Target, the PurS subunit of phosphoribosylformylglycinamidine synthase from Synechococcales: MPRYQARVLVHLRPSVLDPAGEATRSAASRLGVQGIERLRIGKAVELELEASDEADARQQVELLSDRLLANPVIENWTLELKLS

Starting antibody Fv: VH: QVQLVESGGGVVRPGRSLRLSCAASGFTFSIFRMNWVRQAPGKGLEWVAYITSDGSRKYYRDSVKGRFTISRDDSKNTLYLQMNSLRTEDTAVYYCARAVNYNPEFANSPDNQGVWGLGTTVTVSS VL: DIVMTQSPLSLSVTPGEPASISCRSSQSLGSISSVTFLDWYLQKPGHSPQLLIYLISDRASGVPDRFSGSGSGTEYTLKISRVEAEDVGVYYCMQTGPKSVTFGQGTKLEIK

Co-folded model of the target and the binder:
């Protein structure tokens, strides 16, 4: 079966407060980087899988992202998928 | 309180249509995947269909594909099942169910208790 | 499609005694070729199903610790360490894959 590489970016919805992001932005300002308008921290999840085709691989990773990788209340996700 | 209430069941002849509705309350409907599951009299549970939270993907058991359509209206907090070309083997109680989420921060909360409605009965007979 | 086969289909247990229900999948769950989830449900008489165990072994909120789940590959087990009268009903295993959901046939648990 073909092999796929997936990268899932999991991030807080824009309306959700990100204290770690704001703390990081504030620290960057103290170091002299004062032009950062907004800083948001997320997770990158990388995985490999075998699937019958790209549509199959996408469906599996989307299910995993939606049901396990992201907290549905506060997070969104995006997916990048490549044939290995 | 979290609640799912199904409606639209009834008695119909083979070949006819029914539309089931499921009214959701007590939770943010738009962020959850939703299922239809059925149970024929005296039989076990049988998955029928599910729809993703944004409605972009819909999946069906093989025996209903092409005949049934799952949909959702997030503005009305309502899940639907359009059942066309009904057959006697579609006779069952139809449950609306919120899909379980496995994310560790959500899965341990009281809100992740597996929410099902009480069901609505569909009878297809000559 | 993955077929889930439960054994036994019916179980009669003396209160206070243990019970064990198995669920076998037609192909390995969680293999490198597939991501899928294995859950257990209880349908009490006259009620809709309720979640007991998710992700093979994690108890749902409010589920007593006498319930436990285990397994891997094609073999999964639900155990009740001490059966109580309130445990009567039909137990289902359920797998959730990317394209479909499949239940086992159900195991009816009764009190002797």

The site centres on a target helix running from Arg58 to Leu69 and the following loop, Ala70 to Ile74. VL meets the helix around Gln59, Gln60, Leu63 and Leu64. VH forms salt bridges with Glu62 and Asp66 and lays CDR-H3 along Arg67 and the loop. Binder residues are marked VH or VL, unmarked residues belong to the target, and numbering is sequential along each chain. Each effect reported here rests on how a structure prediction model rates the interface, so structures and outcomes alike are computed, not measured.

Step 1, VH Ile31Tyr + VH Asn101Trp, leaves predicted affinity about the same. In the starting design, VH Ile31 in CDR-H1 rests against Pro72 and Val73, while VH Asn101 in CDR-H3 hydrogen-bonds to the Asp66 backbone and touches Arg67 and Pro72. Neither new ring is placed reliably. The starting design remains the current lead.

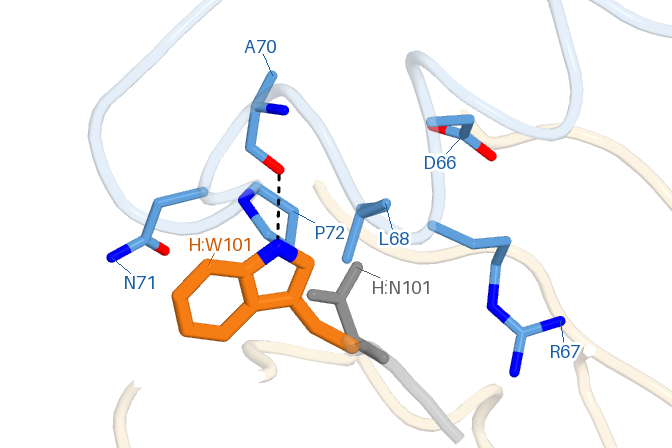
VH Asn101Trp near Asp66, Arg67 and Pro72, with the old side chain gray, the new one orange and target residues blue. In every panel, a dashed line is a polar contact in that particular model; the text counts only contacts that most of the models share.

Step 2, VH Asn103Trp + VL Thr96Asp, is predicted to bind more weakly. VH Asn103 in CDR-H3 hydrogen-bonds to the backbone of Arg67 and Leu68, and VL Thr96 in CDR-L3 bonds to Arg67. Disturbing these polar contacts may be the cost, although the variant's pose is uncertain.

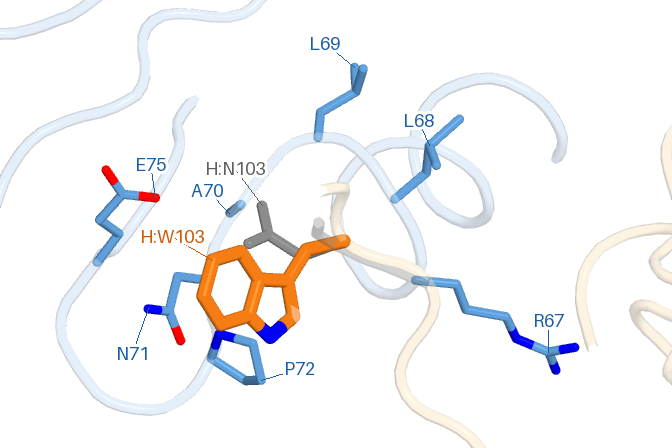
VH Asn103Trp beside Arg67, Leu68, Ala70 and Asn71.

With VH Asn103Ile + VL Gly97Ile in step 3, predicted affinity falls. Isoleucine cannot make the side-chain hydrogen bonds of asparagine, and in CDR-L3 it adds bulk where glycine only grazes Leu63. The model does not settle where either side chain goes.

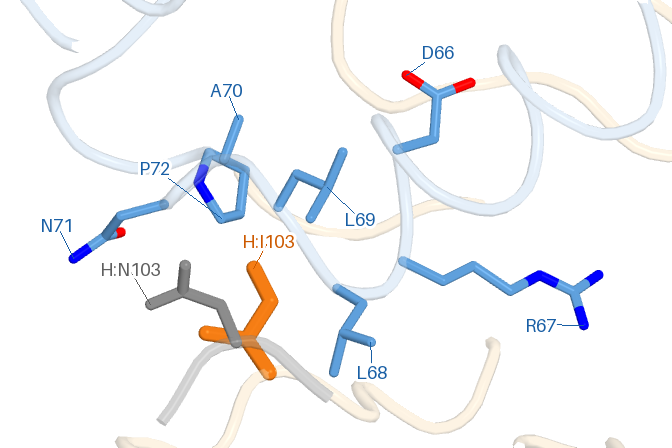
VH Asn103Ile with the target stretch from Asp66 to Pro72.

Step 4 makes VH Tyr50Arg + VH Asn101Arg, and the modelled interaction gets weaker. VH Tyr50 in CDR-H2 has no consistent target contact, whereas VH Asn101 lies against Arg67. A positive charge there could be repelled, but no dependable pose confirms this.

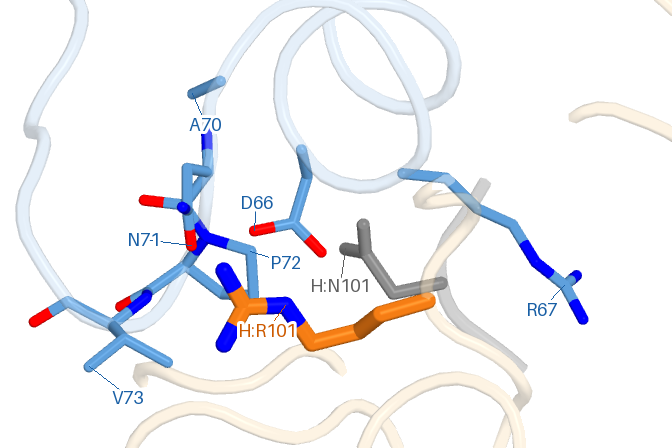
VH Asn101Arg laid onto the earlier design's pose, near Asp66, Arg67 and Pro72.

Step 5, VH Ile31Leu + VL Phe37Tyr, is predicted to bind worse. One mutation changes the branching next to Pro72 and Val73. The other adds a hydroxyl to a CDR-L1 ring that sits against Leu63 and Arg67. Both are conservative, and with the new contacts unresolved the loss is unexplained.

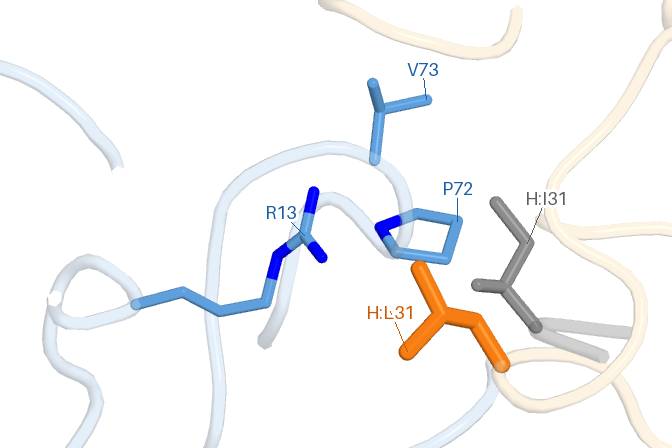
VH Ile31Leu with Arg13, Pro72 and Val73.

In step 6, VL Phe37Arg alone makes predicted affinity fall. The arginine has no well-defined placement, but a cation is probably a poor substitute for a nonpolar ring beside hydrophobic Leu63 and positive Arg67.

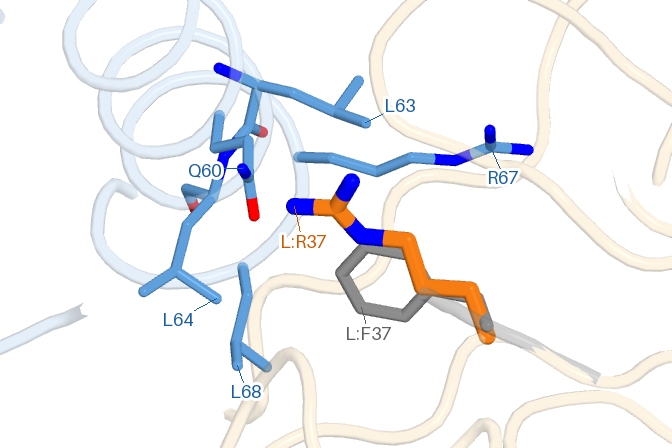
VL Phe37Arg laid onto the earlier design's pose, near Leu63, Leu64 and Arg67.

Step 7, VL Ser34Val + VL Gly97Thr, is predicted to bind much more tightly. In CDR-L1, VL Ser34 only brushes Gln60, whereas VL Val34 hydrogen-bonds to it through its backbone. VL Thr97 stays at the fringe of Leu63, as glycine does. Elsewhere, VH Arg33 gains packing with Leu63, VH Arg57 with Gln59 and VH Ala99 with Arg67, and the charge of VH Arg33 no longer crowds Arg67. The branched residues may steady their loops and reseat the Fv, though their shares cannot be separated. This variant becomes the current lead.

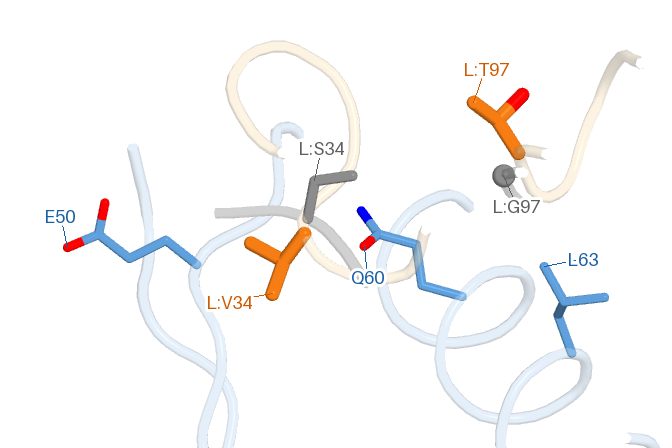
VL Ser34Val + VL Gly97Thr with Glu50, Gln60 and Leu63.

With VH Asn103Thr + VL Lys99Glu in step 8, predicted affinity falls sharply. In the current lead, VH Asn103 bonds to the backbone of Arg67, Leu68 and Ala70, while VL Lys99 in CDR-L3 hardly reaches Gln59. Threonine may be too short to keep that network, but the pose is unreliable and the charge reversal could also matter.

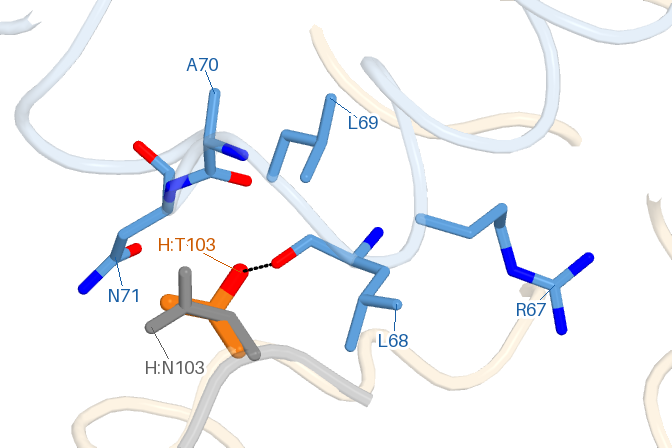
VH Asn103Thr alongside Arg67 through Asn71.

Step 9 makes VH Asn101Tyr, and the modelled interaction gets stronger. The hydrogen bond to the Asp66 backbone gives way to a ring lying across Asp66, Arg67 and Pro72. Nearby, VH Ile31 trades Pro72 for Arg13, and the charge of VH Arg33 is again close to Arg67. Broader packing plausibly outweighs the lost bond, though size alone may not suffice, since the pair containing tryptophan in step 1 brings no gain. The current lead now includes VH Tyr101.

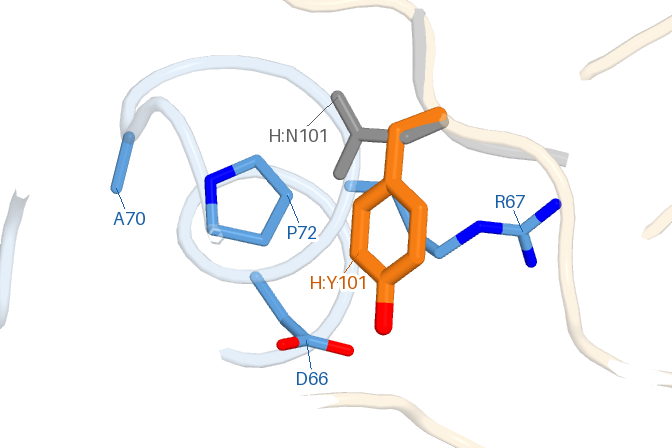
VH Asn101Tyr with Asp66, Arg67, Ala70 and Pro72.

Step 10, VL Thr97Val, is predicted to bind about as well as the current lead. These similarly shaped side chains both just skim Leu63, which suggests that the hydroxyl matters little. Threonine stays.

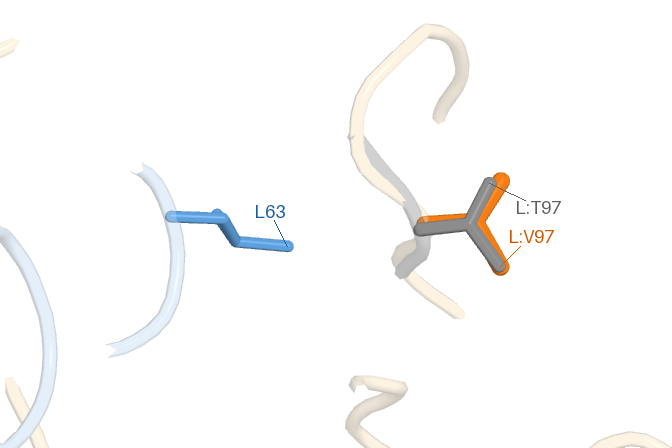
VL Thr97Val next to Leu63.

Step 11, VL Phe37Ser + VL Thr97Trp, is predicted to bind far worse. Serine gives up the ring's contacts with Leu63 and Arg67, and tryptophan, for all its size, makes only glancing contact with Leu63. The backbone hydrogen bond from VL Val35 to Gln60 also disappears.

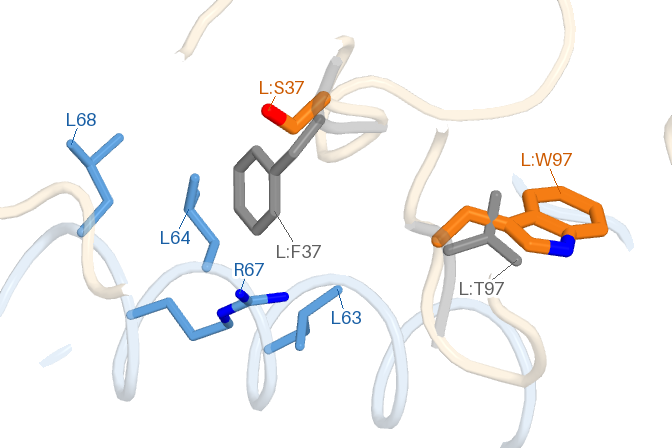
VL Phe37Ser + VL Thr97Trp with Leu63, Leu64, Arg67 and Leu68.

After VL Pro98Gly in step 12, the modelled interaction gets weaker. This CDR-L3 proline fits against Gln59, Gln60 and Leu63, while glycine scarcely meets the helix. Lost packing and a more flexible loop are both likely costs.

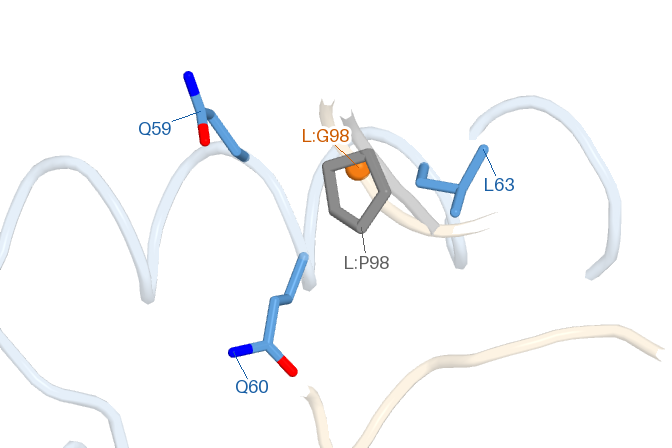
VL Pro98Gly facing Gln59, Gln60 and Leu63.

Step 13, VH Asn103Gln + VL Phe37Ile, is predicted to bind more weakly. Glutamine keeps the main-chain bond with Arg67 but loses those that asparagine now makes to the Leu68 and Leu69 backbone, perhaps because its amide sits one carbon farther out. Isoleucine holds Leu63 but not Arg67, and VL Val35 loses its bond to Gln60.

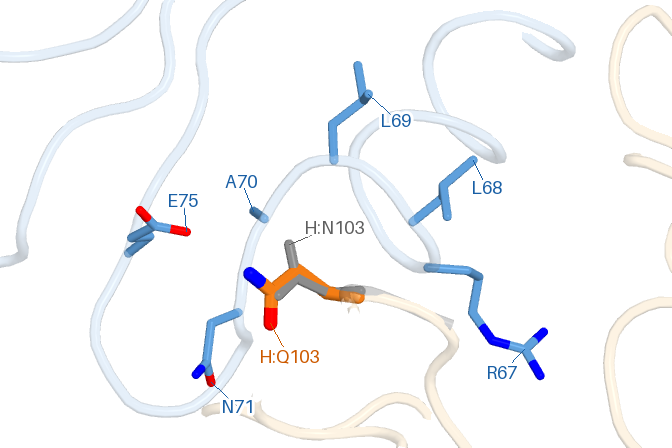
VH Asn103Gln with Arg67, Leu68, Leu69 and Asn71.

Step 14 combines VH Asn103Leu + VH Pro104Tyr, and predicted affinity falls steeply. Leucine loses all of asparagine's hydrogen bonds to the target and retains only packing with Asn71. The neighbouring proline lightly touches Leu68, and its tyrosine replacement finds no stable partner. VH Phe106 also loses contact with Pro72, suggesting a wider shift in CDR-H3.

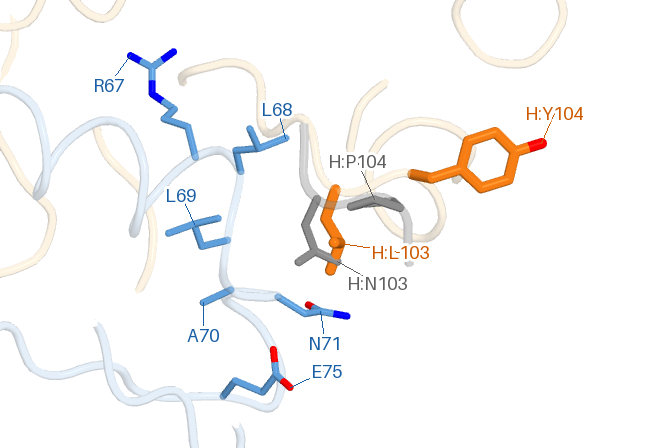
VH Asn103Leu + VH Pro104Tyr beside Arg67 through Asn71, and Glu75.

Step 15, VH Asn103Leu by itself, is predicted to bind much more weakly. Leucine lies against Leu68, Ala70 and Asn71, yet the bonds to the Arg67, Leu68 and Leu69 backbone are gone. This mutation is therefore enough for a large loss. The exposed backbone at the helix end appears to need a polar partner that nonpolar packing cannot replace.

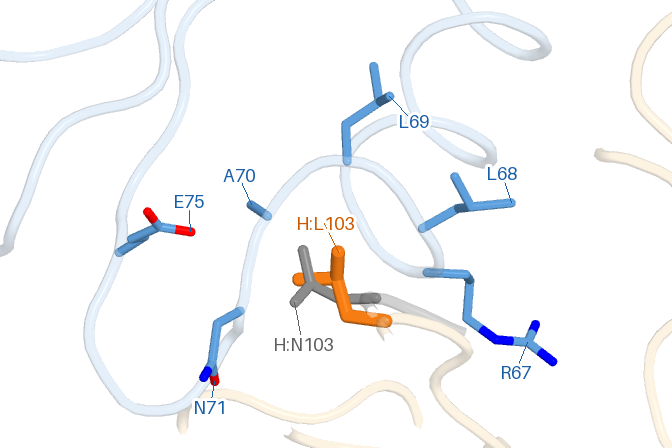
VH Asn103Leu with Arg67, Leu68, Leu69, Ala70 and Asn71.

With VL Phe37Leu + VL Leu55Phe in step 16, the modelled interaction gets much weaker. VL Leu37 reaches Leu63 but not Arg67, while VL Phe55 in CDR-L2 firms up a marginal contact with Leu68. VL Ser33 and VL Val35 both lose hydrogen bonds to Gln60, so the added packing seems unable to offset a loosened CDR-L1.

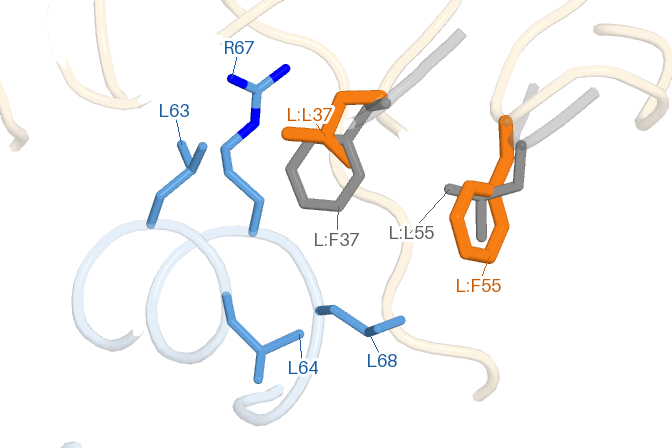
VL Phe37Leu + VL Leu55Phe near Leu63, Leu64, Arg67 and Leu68.

Step 17, VH Arg57Asn + VL Phe37Met, is predicted to bind worse. The short, neutral asparagine in CDR-H2 forfeits the salt bridge to Glu62. Methionine keeps Leu63 but misses Arg67, and the same CDR-L1 bonds to Gln60 vanish. Either mutation could account for the drop.

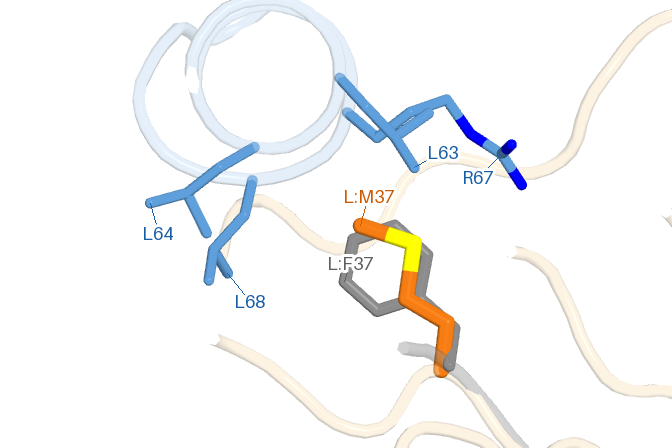
VL Phe37Met with Leu63, Leu64, Arg67 and Leu68.

With VH Arg33Tyr + VH Val100Glu in step 18, predicted affinity rises. In CDR-H1, VH Arg33 forms a salt bridge with Asp66 but sits near the like charge of Arg67. Tyrosine hydrogen-bonds to Asp66 and lies against both residues without that conflict. VH Glu100 in CDR-H3 keeps valine's backbone bond to Arg67, and its charge may suit the area, although no salt bridge appears. VH Tyr59 gains a hydrogen bond to Gln59 and VH Ile31 returns to Pro72, while VH Tyr102 loses a bond to Arg67 but keeps its main-chain pairing. Better charge balance is a plausible explanation for the pair, and both mutations are kept.

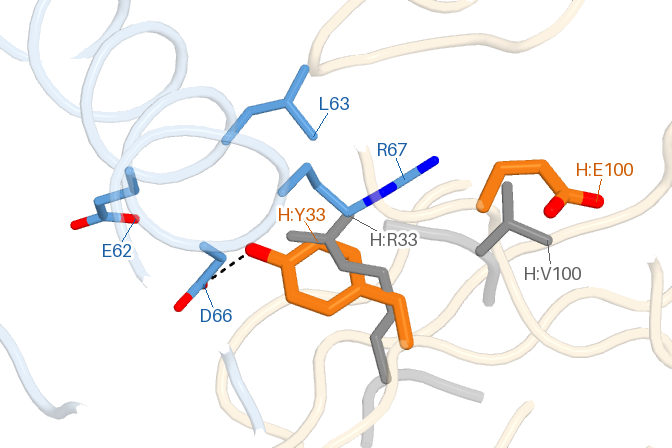
VH Arg33Tyr + VH Val100Glu with Glu62, Leu63, Asp66 and Arg67.

The best design of the series carries VH Arg33Tyr + VH Val100Glu + VH Asn101Tyr + VL Ser34Val + VL Gly97Thr. It is predicted to bind far more tightly than the start, and its interface is modelled with confidence.

Final Fv: VH: QVQLVESGGGVVRPGRSLRLSCAASGFTFSIFYMNWVRQAPGKGLEWVAYITSDGSRKYYRDSVKGRFTISRDDSKNTLYLQMNSLRTEDTAVYYCARAEYYNPEFANSPDNQGVWGLGTTVTVSS VL: DIVMTQSPLSLSVTPGEPASISCRSSQSLGSISVVTFLDWYLQKPGHSPQLLIYLISDRASGVPDRFSGSGSGTEYTLKISRVEAEDVGVYYCMQTTPKSVTFGQGTKLEIK

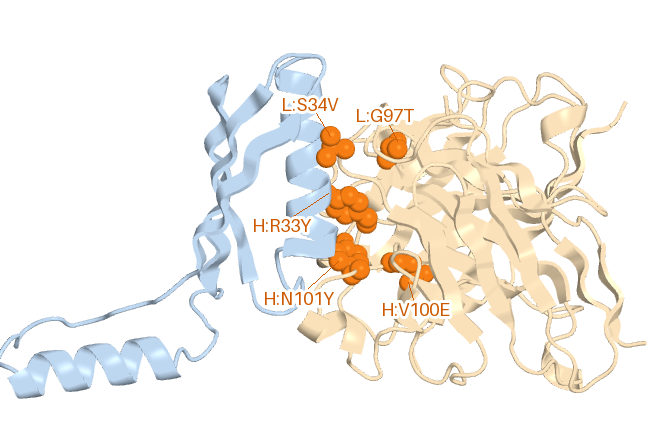
The whole final complex, with the target pale blue, the binder pale orange and side chains that differ from the start as orange spheres.

The predictions favor a binder that hydrogen-bonds to the backbone at the end of the target helix and surrounds Arg67 with aromatic rings. Asparagine suits VH 103, where its short amide reaches the Leu68 and Leu69 backbone. Tyrosine suits VH 101, over Asp66, Arg67 and Pro72. Phenylalanine suits VL 37, spanning Leu63 and Arg67 as the aliphatic replacements do not. Tyrosine at VH 33 and glutamate at VH 100 are favored together.

Along the helix, the predictions favor proline at VL 98 and the pairing of VL Val34 with a small branched residue at VL 97, with CDR-L1 hydrogen-bonded to Gln60. The best design also retains VH Arg57 opposite Glu62, and hydrophobic VH Ile31 and VH Phe106 on Pro72 and Val73, though none of these is tested alone. The changes to avoid are added positive charge near Arg67, glycine at VL 98, and replacement of VH Asn103 or VL Phe37. Every variant altering either of those last two is predicted to bind worse, although most also carry a second mutation.